Target, a tetratricopeptide repeat protein from Planctomycetota: MHARNSILRYLVPALSIGLLYLSTAGCSPSAEVKSQEDVTQGDEKLSEVDAMQRVEAVTDNDYSKMTQVDPNLKQEAMADYDKAIQEDPKNADAWYARGFAQLSHGDAMLKAVEDLTMAIDLKPDYAQAYLMRGRAYEALGDMVQAKADRAKALELQPGID

Starting minibinder: MTEHEQVFLATNLARFVYEARMRRAERKGASEEEYARIEQEFRDSMEKLRKKMEEVEEEEAAQ

Predicted starting complex, target first:
């Protein structure tokens, strides 16, 4: 009744401590799940805006409508992303989603850079975040940073752009 | 994209918008008036898209 059983006796408390440590080491699983649910809800709202703009552009023969923003539904999507960040500030996808929305559905390019920078700090291999930050820098006229970010995105994921 | 492809895509997007609005309305417990508004907007969009497709097909037939 030695060696193997003695090791199991001592390892079980270590496994329990490891399980407790994992459950308290970061945000709770419900916070991570809730944060991602809020990202998904924001993404659905912006997808609806984009879709409806395409429908109206086609039916009205006015393709400038594809660049128009529905401020009510966009504002609701931004609130979803704000909530996702508050629920889990380590969710790189929430920071990316807010930064992407500011770039694609707004004119707050400096805020897009800030949010995409946070996504990159949280996930240094986030190729899409580099690509989008490069586009935000280009819109701001910072061609040095735009080129650096595009190069990094292509390094991480060839063919991304 | 050809005009046919644009109208076809827009028709599929109109269905997506309808379904998204209905799902959101159901989650929020929307009123019967809100459901009726969503359905009317969808019917209006589909009628406009049907007419647009007829215009595109007539233009092609004239060539």
């Amino acid at each position: 009744m030695h060696a193997r059983n003695s090791i199991l006796r001592y390892l079980v408390p270590a496994l329990s401590i490891g399980l407790l440590y994992l459950s308290t080491a970061g945000c709770s699983p419900s916070a991570e799940v809730k944060s991602q649910e809020d990202v998904t809800q924001g993404d659905e709202k912006l997808s609806e805006v984009d879709a409806m703009q395409r429908v109206e552009a086609v039916t009205d023969n006015d393709y400038s409508k594809m660049t128009q923003v529905d401020p009510n539904l966009k504002q609701e999507a931004m609130a979803d992303y704000d909530k996702a960040i508050q629920e889990d500030p380590k969710n790189a996808d929430a920071w990316y989603a807010r930064g992407f929305a500011q770039l694609s559905h707004g004119d707050a390019m400096l805020k897009a850079v800030e949010d995409l920078t946070m996504a990159i700090d949280l996930k240094p291999d986030y190729a899409q975040a580099y690509l989008m930050r490069g586009r935000a820098y280009e819109a701001l006229g910072d061609m040095v940073q735009a080129k650096a970010d595009r190069a990094k995105a292509l390094e991480l994921q060839p063919g991304i752009d | 994209m050809t005009e046919h492809e644009q109208v076809f895509l827009a028709t599929n997007l109109a269905r997506f918008v309808y379904e998204a609005r209905m799902r959101r309305a159901e989650r929020k417990g929307a009123s019967e008036e809100e459901y009726a508004r969503i359905e009317q907007e969808f019917r209006d969009s589909m009628e406009k898209l049907r007419k647009k497709m007829e215009e595109v097909e007539e233009e092609e037939a004239a060539q």

The site is a helical stretch of the target and the adjoining loop. Binder helix 1 lays A10, L13, F16 and V17 along a largely nonpolar strip that includes target A51, M52, V55 and V58, while binder R21 and R24 form salt bridges with target E48. From helix 2, K48 and L49 rest on target T59.

All structures and outcomes here are computed, with each edit's effect inferred from a modelled interface rather than measured. Each step is compared with the parent sequence, the best design up to that point.

Step 1, Q6R+V7F+L9Y, is predicted to bind far worse. In helix 1 of the parent, Q6 hydrogen-bonds to target Y63, while V7 and L9 graze target V58 and R54. The bulkier replacements may crowd this edge, but no reliable pose emerges to show which is responsible.

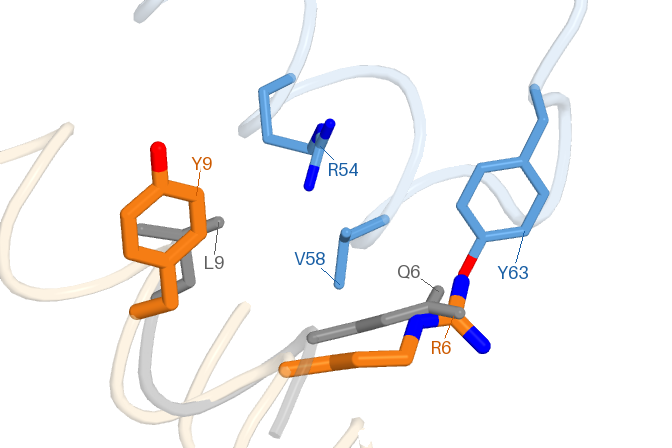
Q6R and L9Y overlaid on the parent pose near target R54, V58 and Y63, with old side chains gray, new ones orange and target residues blue. In every panel, a dashed line is a polar contact in that particular model; a bond that most other predictions lack is treated as absent in the text.

Step 2, L9M+S45K+L49V, leaves predicted binding about the same. K45 in helix 2 gains a salt bridge with target E56, V49 still rests on target T59, and M9 remains peripheral. Lost hydrogen bonds to target Y63 and N61 may offset the gain. The parent stays.

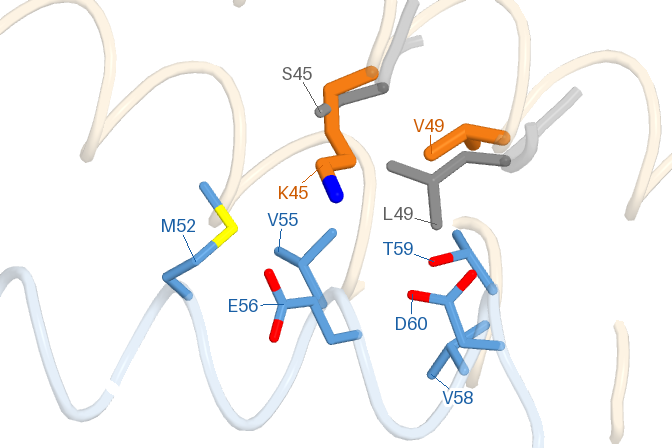
S45K and L49V near target V55, E56 and T59.

With A14E, step 3 is predicted to bind much worse. The helix 1 alanine lies just against target V55, and the variant has no dependable pose. A longer, charged side chain probably fits poorly against that nonpolar surface.

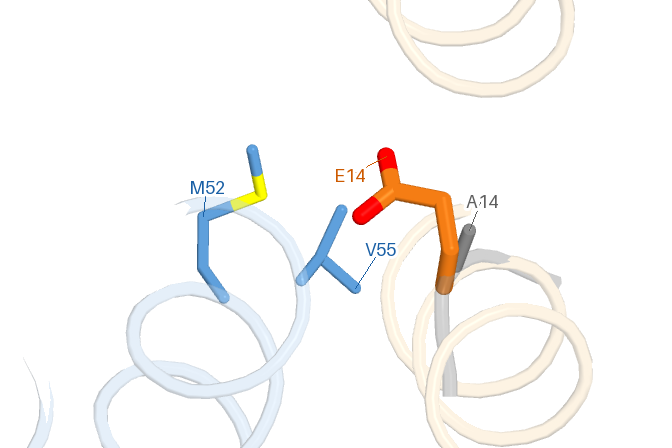
A14E overlaid on the parent pose beside target M52 and V55.

Step 4 tries R23K+E26R+K51A and is predicted to bind worse. None of the original residues holds a steady contact. K23 gains a salt bridge with target E44, while binder K52 loses its hydrogen bond to target N61. These changes do not clearly explain the decline.

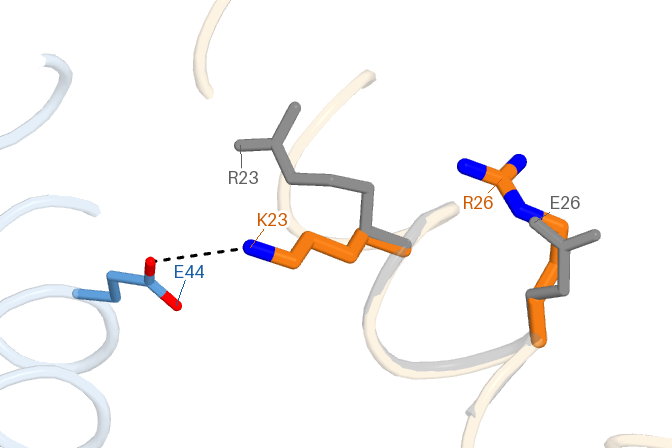
R23K and E26R with target E44, the parent overlaid on the new pose.

Step 5, L49N, is expected to bind far worse. Leucine in helix 2 leans on target T59, and asparagine yields no reliable pose. Since valine was tolerated in step 2, the position seems to need nonpolar character more than a particular length.

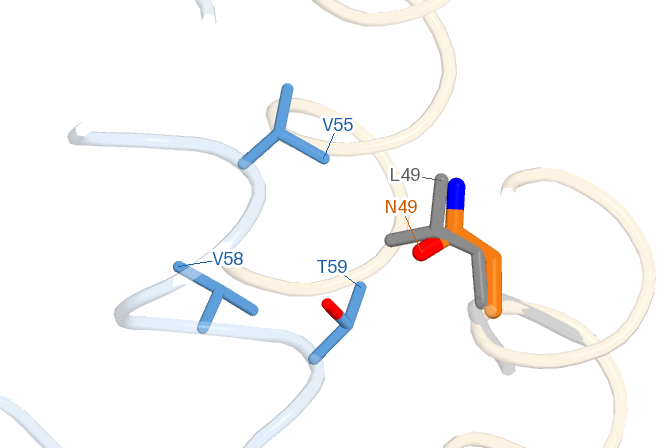
L49N near target V55, V58 and T59.

In step 6, R15Y is predicted to bind better and becomes the parent sequence. The helix 1 arginine had no steady partner, whereas tyrosine packs against target F100, L131, M132 and R135. A ring suits these hydrophobic side chains and the long stem of R135. The pose shifts, and binder F8 now meets target R135, E138 and A139, so the benefit probably extends beyond the edited residue.

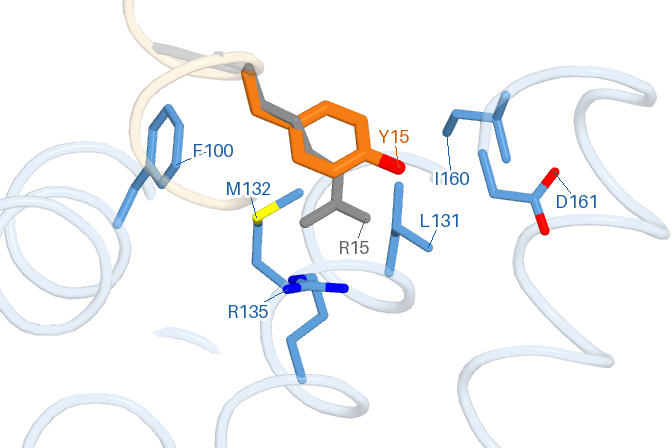
R15Y among target F100, L131, M132 and R135, the parent overlaid on the new pose.

Step 7, L9I+F16W+E26Q, is predicted to bind better and is carried forward. In the middle of helix 1, W16 keeps the phenylalanine's contacts with target L46, E48, A51, F100 and H105 and adds D43, S47 and S104. Q26 newly hydrogen-bonds to the backbone of target Y10, while position 9 still only skims the surface. The larger ring plausibly fills its pocket better, though the edits share the credit.

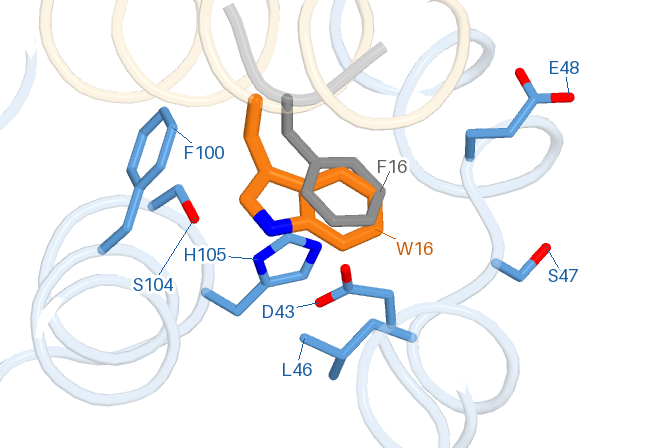
F16W among target D43, L46, F100, S104 and H105.

For step 8, Q6F+I9K, the design is predicted to bind better, making it the new parent. Both positions, early in helix 1, had only glancing contacts. F6 now lies against target Y63 and M66, and K9 forms a salt bridge with target D107 and a hydrogen bond to the G106 backbone. Each matches its surroundings: a ring on a hydrophobic patch, a positive charge beside an acidic loop.

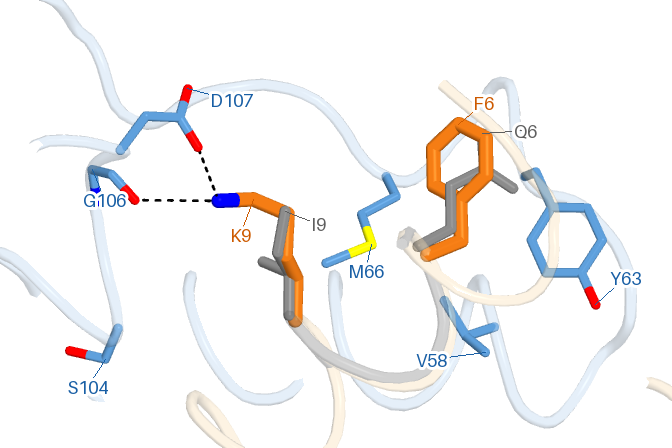
Q6F and I9K near target Y63, M66, G106 and D107.

Step 9 combines T11D+W16S+Y35M and is predicted to bind far worse. In the parent, T11 touches target R135, W16 fills its pocket, and Y35 in helix 2 lies against target Y10 and L11. No trustworthy pose remains. Shrinking W16 is a likely cause, but is not tested alone.

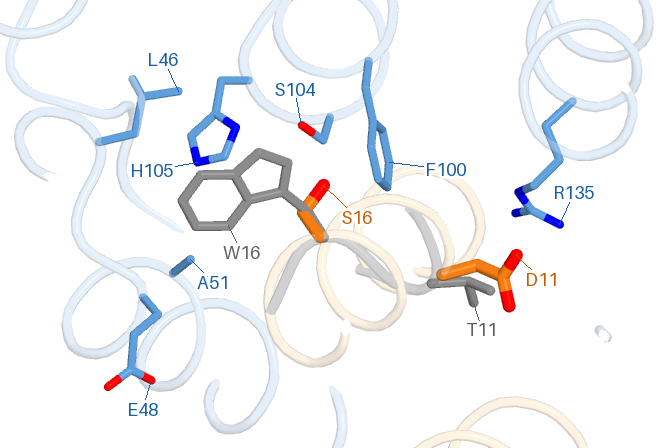
W16S and T11D overlaid on the parent pose near target L46, F100, H105 and R135.

W16Q+Y18E, step 10, is predicted to bind much worse. Q16 hydrogen-bonds to target S104 and H105 but gives up the tryptophan's contacts with L46, A51 and their neighbors. E18 loses the tyrosine's light touch around target Y10, and binder R21 and R24 lose salt bridges. New hydrogen bonds apparently cannot make up for these losses.

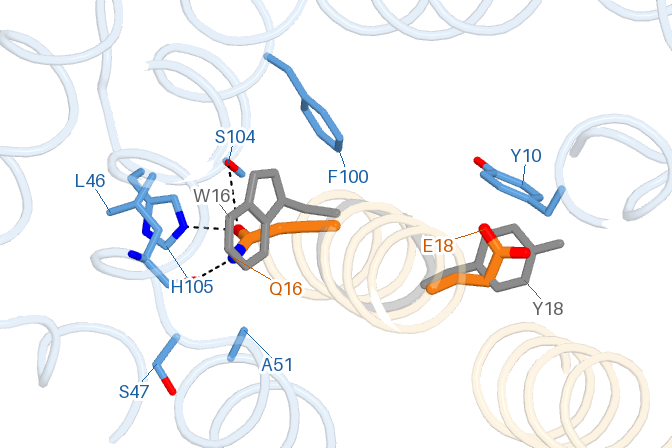
W16Q and Y18E near target Y10, L46, F100, S104 and H105.

Step 11, Y15R+W16F, is predicted to bind far worse. Both positions return to their starting residues, and the binder adopts a different pose. R15 has no steady partner, and F16 reaches only target S47, E48 and A51. Neither touches target F100, suggesting that the Y15 and W16 pair helps hold the binder there.

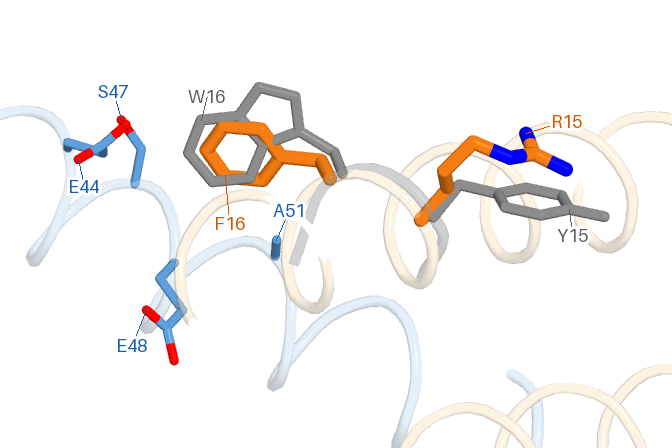
W16F and Y15R with target E44, S47, E48 and A51, the parent overlaid on the new pose.

Step 12 makes W16F+R24H+R43K, which is predicted to bind worse. With Y15 present, F16 stays in the pocket, though it loses target E48 and A51. H24 drops the salt bridges to target E44 and E48, and K43 in helix 2 drops the hydrogen bonds to the backbone of target G159 and D161. Any of these could contribute.

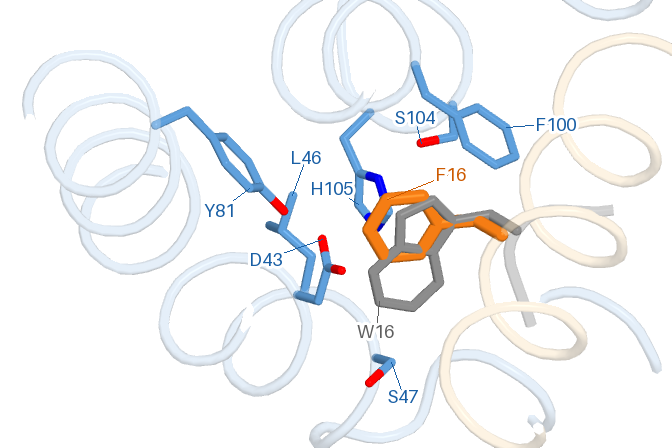
W16F among target D43, L46, F100 and H105.

With F8L+A14S+E19P, step 13 is predicted to bind far worse. L8 loses the phenylalanine's hold on target R135, E138 and A139, S14 only brushes target V55, and P19 loses the glutamate's hydrogen bond to target Y96. Proline may also distort helix 1, since it lacks a backbone NH. The pose shifts, and the causes cannot be separated.

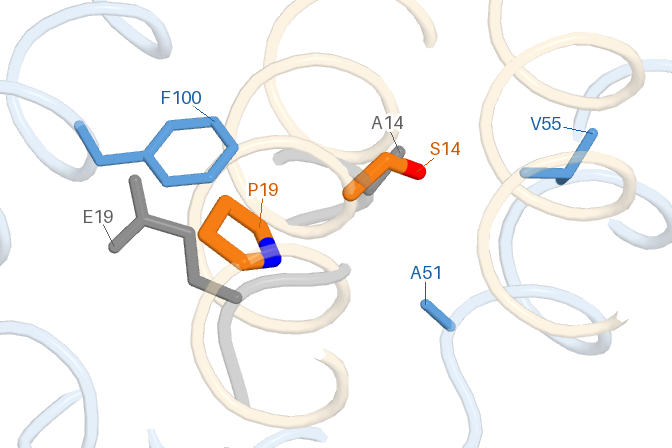
E19P and A14S near target A51, V55 and F100, the parent overlaid on the new pose.

Step 14, Y15L, is predicted to bind worse. Leucine retains target F100, M132 and R135 but no longer reaches L131 or D161. This single edit suggests that being hydrophobic is not enough here, and that the tyrosine's reach matters.

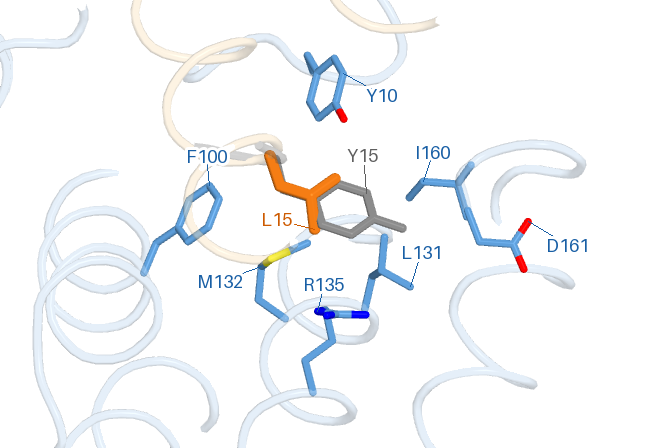
Y15L among target F100, L131, M132, R135 and D161.

Step 15, F6I, makes little difference to predicted binding, so the parent stays. Isoleucine covers target Y63 and M66 as phenylalanine did, and also meets V58. This patch appears to accept a nonpolar side chain with or without a ring.

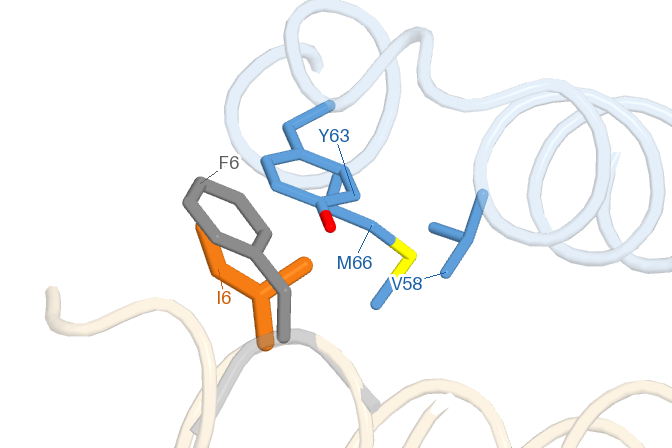
F6I against target V58, Y63 and M66.

Step 16 introduces F6K+Y15R+M22F and is predicted to bind much worse. K6 leaves target Y63 and M66, R15 loses the tyrosine's contacts, and F22 loses the methionine's contact with target Y10. The pose shifts. Arginine at 15 again finds no partner, although the other edits may add to the damage.

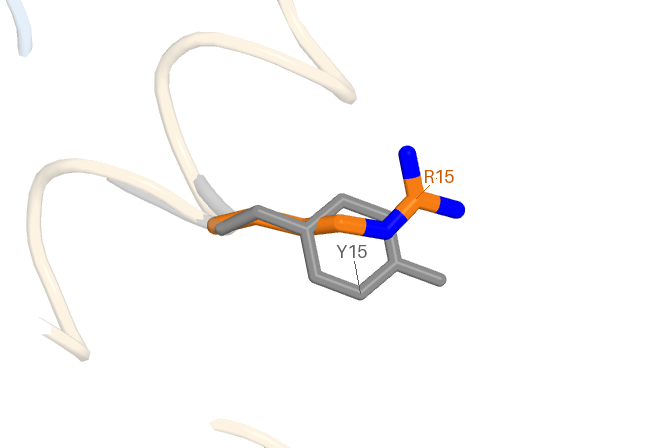
Y15R with the parent overlaid on the new pose and no target residue close enough to draw.

For step 17, F6I+R23K, predicted binding is essentially unchanged, and the parent is kept. I6 again covers target Y63 and M66, and K23 preserves the arginine's salt bridge with target D43. Either positive side chain seems to serve.

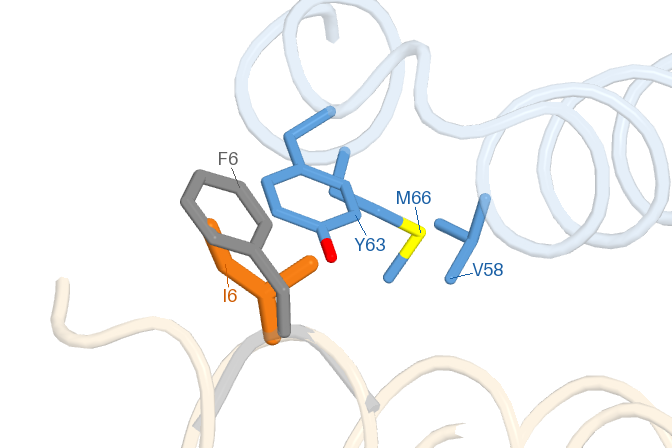
F6I beside target V58, Y63 and M66.

Step 18, F8I+Y18F+R21Q, is predicted to bind far worse. The edits remove the ring lying on target R135, E138 and A139, the hydroxyl of the lightly engaged Y18, and the charge paired with target E48. Without a reliable pose, their separate effects are unknown.

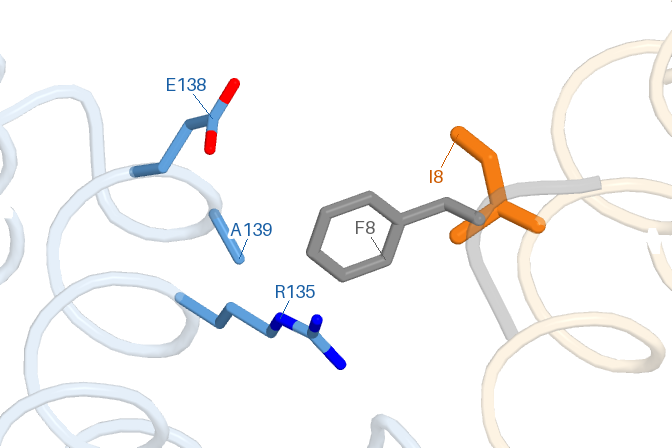
F8I near target R135, E138 and A139.

The best design is the one from step 8, carrying Q6F+L9K+R15Y+F16W+E26Q. It is predicted to bind far better than the start, with a confidently modelled interface.

Final sequence: MTEHEFVFKATNLAYWVYEARMRRAQRKGASEEEYARIEQEFRDSMEKLRKKMEEVEEEEAAQ

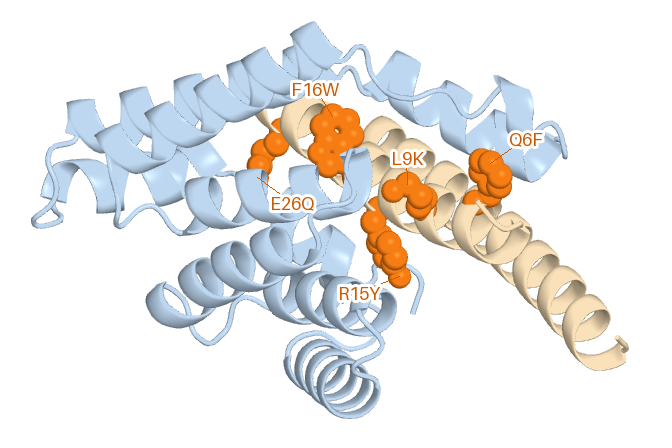
The final complex, target pale blue and binder pale orange, with side chains that differ from the start as orange spheres.

For this target, the predictions favor a binder whose helix 1 centers on large aromatic residues: tyrosine at 15 against target F100, L131, M132 and R135, and tryptophan at 16 between target L46, F100 and H105. Y15 has the firmer evidence, having been tested alone. Binder position 6 suits phenylalanine or isoleucine over target Y63 and M66, and F8 appears worth keeping against target R135. Around this core, the favored design places positive side chains at 9, 21, 23 and 24, opposite target D107, E48, D43 and E44.

The predictions argue against glutamate in place of the small A14, asparagine in place of the nonpolar L49, and arginine or leucine at 15. Smaller or polar residues at 16, aliphatic ones at 8 and proline at 19 also look risky, though each was seen only alongside other edits.